User: A glutamate stands out among the oily side chains lining this site on the N-terminal domain of the co-chaperone DjlA. I have a two-helix minibinder to go with it.

The target sequence: MFNAITALFKQLIEGEDLAGSKNDNPNLAIACLLCEVAGADHQIDQAEKKAKHHLLERLLELTESEADQLLTQAEEQVKDAASLYEFTSQLRELSRPTRFELIKAMWEVAHADGEIDPIEEAVIRKTAELLYVDHSEFIRAKLSVIGE

The starting binder: SSSSSSSSAARAAAILSAVILLILLLAIYKKLKKLAKEIEADDDDDDDDDRDLYAFVMFLIRSVQKRADRVLEKLERIVQ

How do they fit together?

Model: The structures and outcomes here all come from computation, not from experiments. The binder's first helix lies along a hydrophobic stretch of the target, with its K30 pairing with that glutamate, E120. The second helix touches patches around the target's L55, V37 and L130.

User: What happens with S17→Q/I20→F/L22→I/L72→R?

Model: Predicted binding is far weaker. In the starting binder, S17 hydrogen-bonds to the target's T88, I20 rests against F9 and F87, L22 grazes M106, and L72 meets K126. The mutant cannot be placed reliably. An arginine beside the target's lysine could be repelled, but no single swap can be blamed.

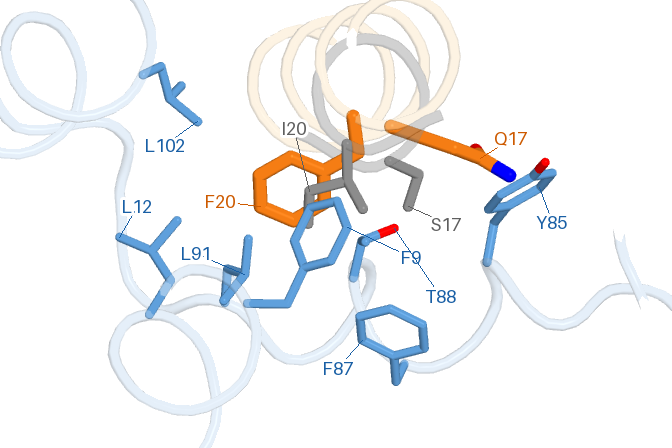
I20→F and S17→Q near the target's F9, F87 and T88, with old side chains gray, new ones orange and target residues blue. Dashes in these pictures mark polar contacts in a single prediction; the text counts only contacts that most of the models share.

User: And S17→Y/A27→I?

Model: The ranking is about the same, so the starting binder stays. Tyrosine gives up serine's hydrogen bond to the target's T88 and leans on L84, while isoleucine reaches the target's I30 and V109, where alanine only brushed V109. The gains and losses may cancel.

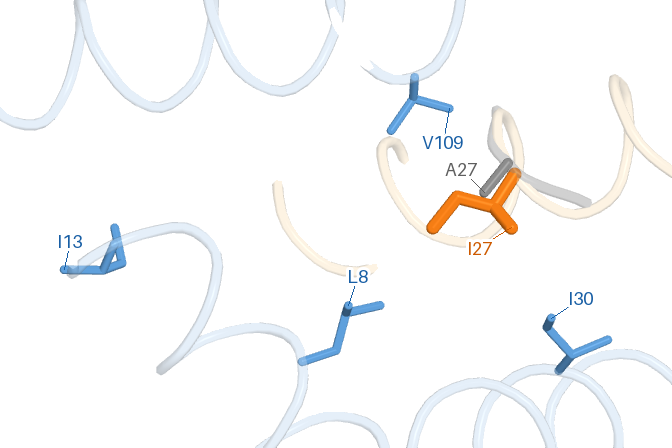
A27→I with the target's I30 and V109.

User: What about S17→Q/K30→F/K37→D/V64→S?

Model: This mutant ranks far lower, and its placement is uncertain. The binder's K30 forms salt bridges with the target's D113 and E120, and its K37 with E115. Phenylalanine removes one positive charge and aspartate reverses the other, a plausible mismatch for this acidic patch. The swaps also alter the binder's contacts with the target's T88 and V37, so the cause is not isolated.

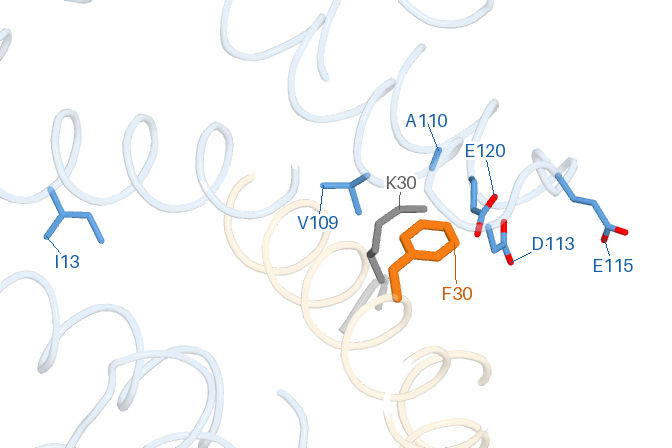
K30→F among the target's D113, E115 and E120.

User: How does L26→I/L72→Y fare?

Model: Predicted affinity decreases sharply. The binder's L26 nestles among the target's M106, V109, E120 and I124, and its L72 lies against K126. Isoleucine branches closer to the backbone and may fit that pocket poorly, but with no trustworthy arrangement to inspect, the tyrosine could equally be responsible.

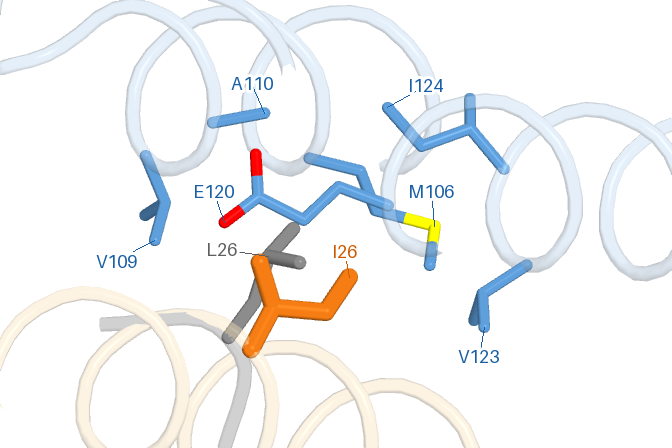
L26→I beside the target's M106, V109 and I124.

User: What does I20→M/K30→R do?

Model: It is predicted to destabilize the complex. Methionine keeps isoleucine's contacts with the target's F9 and F87. Arginine touches the target's A112 and D113 but loses lysine's salt bridges and its hydrogen bonds to the backbone of A110 and E115. That makes arginine the likelier cause: its broad, flat tip may not fit where lysine's compact one does.

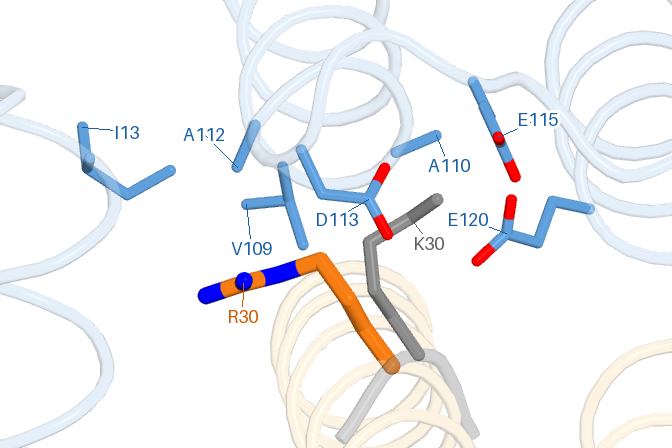
K30→R near the target's A112, D113 and E120.

User: And L53→A/V57→T, on the second helix?

Model: Predicted binding is essentially unchanged, and the swaps are not kept. The binder's L53 lies against the target's H54, L55 and R58, and its V57 skims L55. Neither replacement holds a lasting contact, which suggests this patch contributes little.

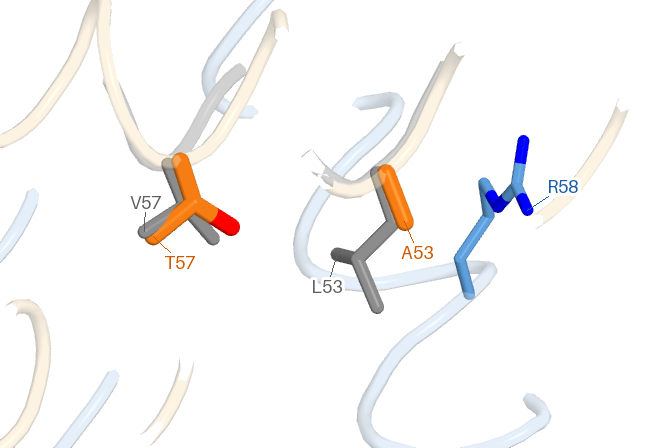
L53→A and V57→T near the target's R58, with the old binder laid onto the new pose.

User: What comes of L16→V/L26→F/Y29→K/F56→N?

Model: The mutant ranks lower. Valine loses leucine's reach to the target's L102. Lysine drops tyrosine's hydrogen bond to the target's D117, and asparagine keeps only A51 from phenylalanine's contacts with A51, K52 and L55. The new F26 adds the target's V123. Lost packing may explain the result, though the swaps cannot be separated.

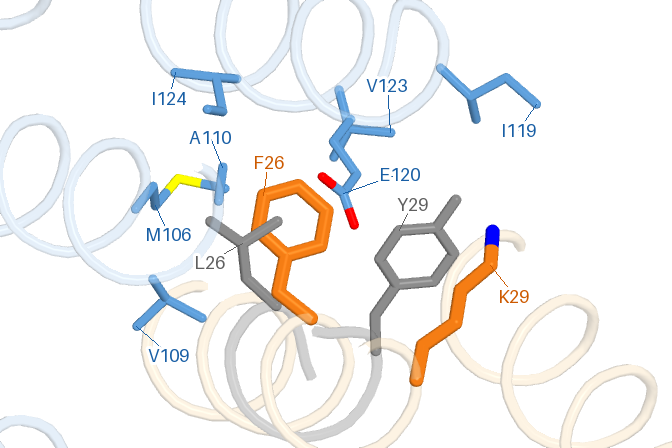
L26→F and Y29→K with the target's I119, E120 and V123.

User: How about A9→L/A13→V?

Model: Predicted affinity decreases. The binder's A9 sits lightly by the target's L91 and R92, and its A13 against S89. Neither larger residue settles against the target. Small side chains may let the helix approach this loop more closely.

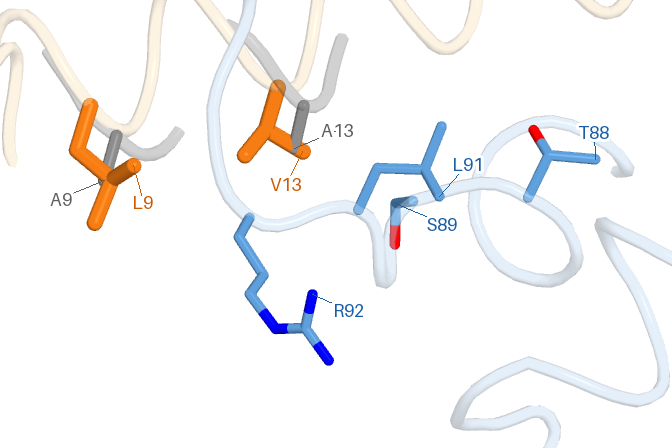
A13→V and A9→L by the target's S89, L91 and R92.

User: And I23→F/I39→V?

Model: Binding is predicted to be weaker. Position 39 just skims the target's R58 either way. At 23, phenylalanine keeps the target's M106 and trades F9 for L12, A105 and V109, while the binder's L16 and V19 lose L102 and T127, respectively. The ring may be nudging the helix out of place.

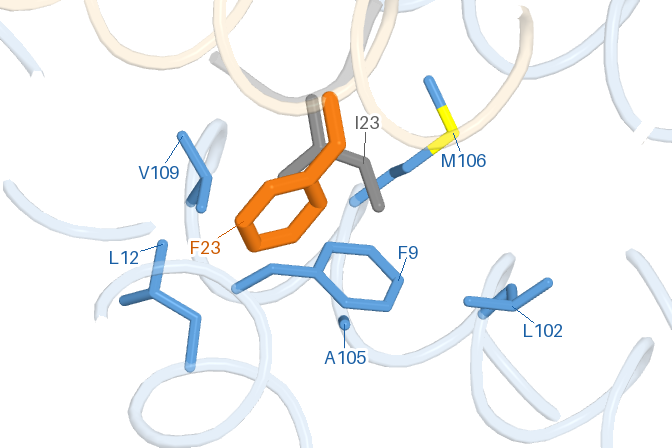
I23→F among the target's F9, L12, A105 and M106.

User: What does L26→F do alone?

Model: It ranks lower. Phenylalanine keeps leucine's partners and adds the target's A110 and V123, but the binder's Y29 no longer lies against D117, and its Q65 leaves I119. The pocket seems to suit leucine's shape, and touching more residues need not mean a better fit.

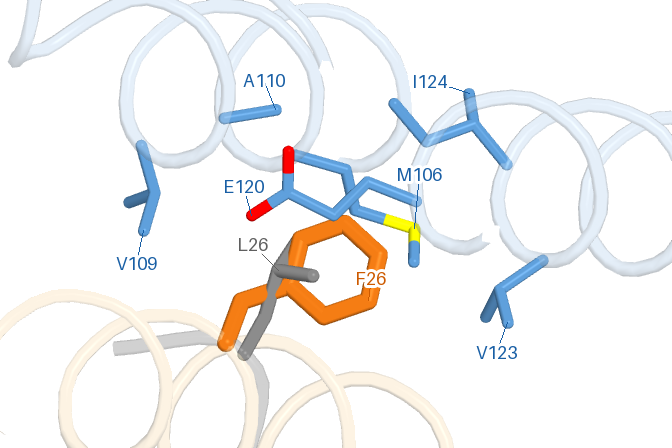
L26→F with the target's M106, A110, V123 and I124.

User: And L25→H?

Model: Predicted affinity holds about level, so the starting binder remains the best design so far. Leucine only grazes the target's L33 and V37, while histidine rests on L33. This looks like an edge position that tolerates a more polar residue.

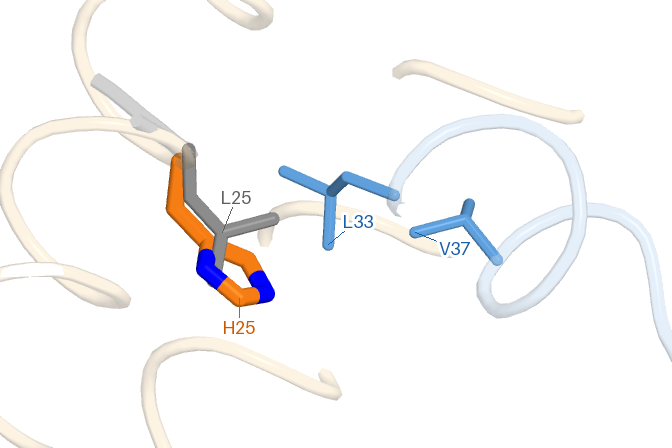
L25→H beside the target's L33 and V37.

User: What happens with A12→S/S17→N?

Model: Predicted binding is stronger, and this becomes the best design so far. Position 12 goes from resting on the target's E93 to brushing R92 and L94. Where S17 bonded to the target's T88, asparagine hydrogen-bonds to the backbone of both F87 and T88. Its short amide suits an exposed loop backbone and probably drives the gain, although the swaps come together.

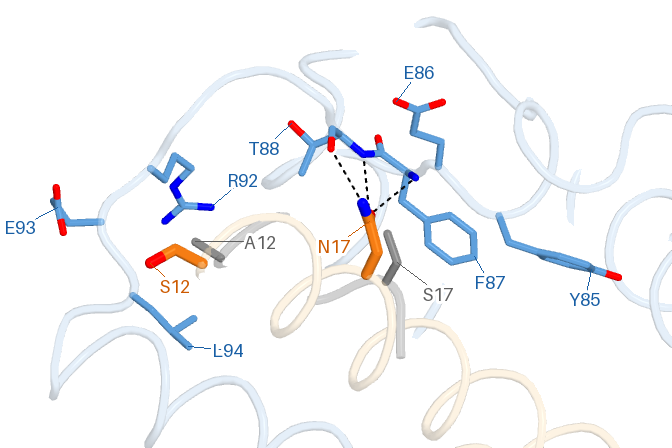
S17→N and A12→S along the target's F87, T88 and E93.

User: From there, what about I23→A/I28→A/K33→F/Q65→L?

Model: This is predicted to destabilize the complex. In the best design so far, I23 touches the target's I5 and M106, and I28 touches I30 and L33. The alanines retain little, with A23 meeting F9 instead. Phenylalanine removes the binder's K33 salt bridge to the target's D117, while position 65 still meets I119. Both the lost bulk and the lost charge could matter.

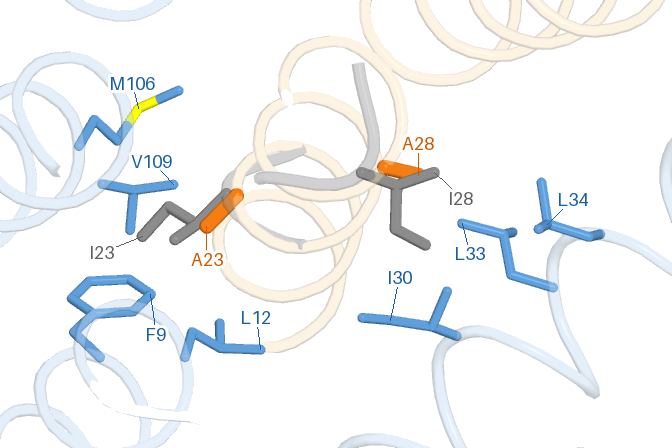
I23→A and I28→A near the target's F9, I30, L33 and M106.

User: And K31→M/D42→E/F59→K/V79→T?

Model: Predicted affinity increases, and these swaps are carried forward. Methionine keeps lysine's contacts with the target's F2 and L59, exchanging M1 for I5 and I30, an oily setting that should favor an uncharged chain. The binder's position 59 goes from touching the target's D41 to a salt bridge with E48. T79 gains a backbone hydrogen bond to the target's Y132, and E42 comes just within reach of R58. The credit belongs to the group.

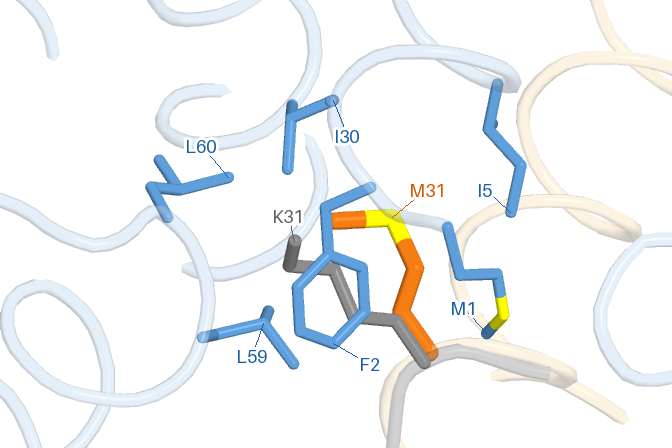
K31→M among the target's F2, I5, I30 and L59.

User: How does L24→R fare?

Model: It ranks below the best design so far. Leucine sits among the target's F9, L33 and F87. Arginine trades F87 for L12 and finds no charged partner, and the binder's N17 loses its backbone hydrogen bonds to the loop. A charge in this hydrophobic spot probably disturbs the neighboring fit.

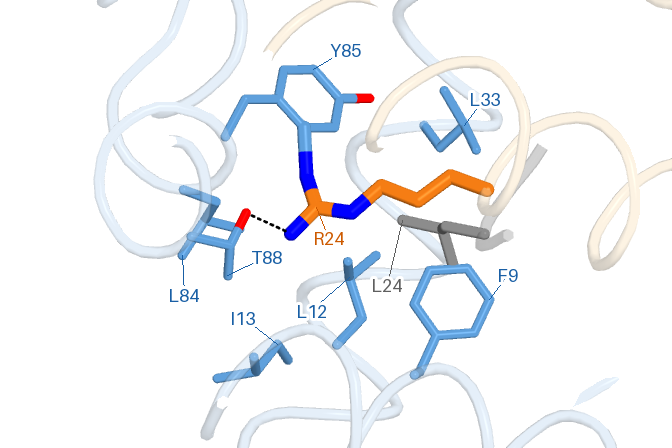
L24→R with the target's F9, L12 and L33.

User: What about N17→W/L25→Y?

Model: Weaker binding is predicted. Tryptophan lies against the target's L84, Y85 and T88 but lacks asparagine's hydrogen bonds, while tyrosine keeps the target's L33 and adds V37. Since position 25 accepts histidine, the lost bonds are the likelier cause.

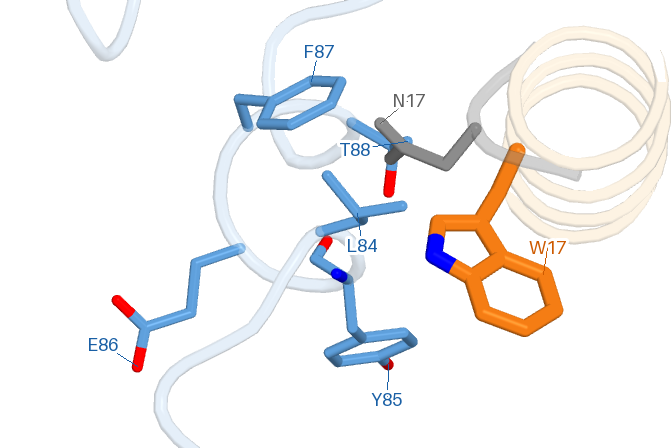
N17→W beside the target's L84, Y85, F87 and T88.

User: And L16→Y?

Model: This swap is predicted to stabilize the complex, and it is kept. Like leucine, tyrosine touches the target's L94 and L102, but it meets L91 in place of T88. Nearby, the binder's A9 gains a backbone-to-backbone hydrogen bond with the target's L91, and its S12 settles against the same residue. The ring may fill this leucine-lined hollow better and help seat the loop.

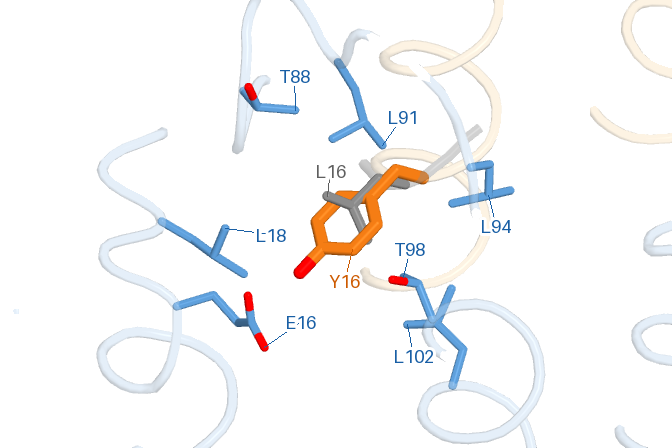
L16→Y among the target's L91, L94 and L102.

User: Which design is the best overall?

Model: That last mutant, which carries A12→S/L16→Y/S17→N/K31→M/D42→E/F59→K/V79→T. It ranks far higher than the starting binder, and its interface is predicted with confidence.

Its sequence: SSSSSSSSAARSAAIYNAVILLILLLAIYKMLKKLAKEIEAEDDDDDDDDRDLYAFVMKLIRSVQKRADRVLEKLERITQ

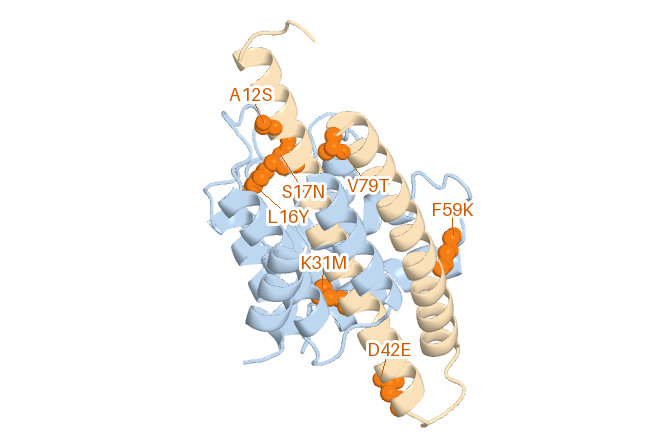
The final complex, with the target pale blue, the binder pale orange and side chains that differ from the start as orange spheres.

User: So what does this target want from a binder?

Model: The predictions favor a first helix whose hydrophobic side chains match the target's shape. The clearest preferences, from single swaps, are tyrosine at binder position 16 against the target's L91, L94 and L102, leucine over arginine at 24 by F9 and F87, and leucine over phenylalanine at 26 by M106 and I124.

Grouped swaps give softer support to isoleucine at 23 and 28, methionine at 31, small residues at 9 and 13, and asparagine at 17 to bond with the target's F87 and T88 backbone. They also favor lysine at 30 for the target's D113 and E120, with tyrosine at 29 facing D117 and lysines at 37 and 59 facing E115 and E48. Binder positions 25, 53 and 57 appear more forgiving.

The predictions argue against putting charge in the hydrophobic stretch, crowding the pockets around binder positions 23 and 26, or giving up the hydrogen bonds at 17 and 30 for extra bulk.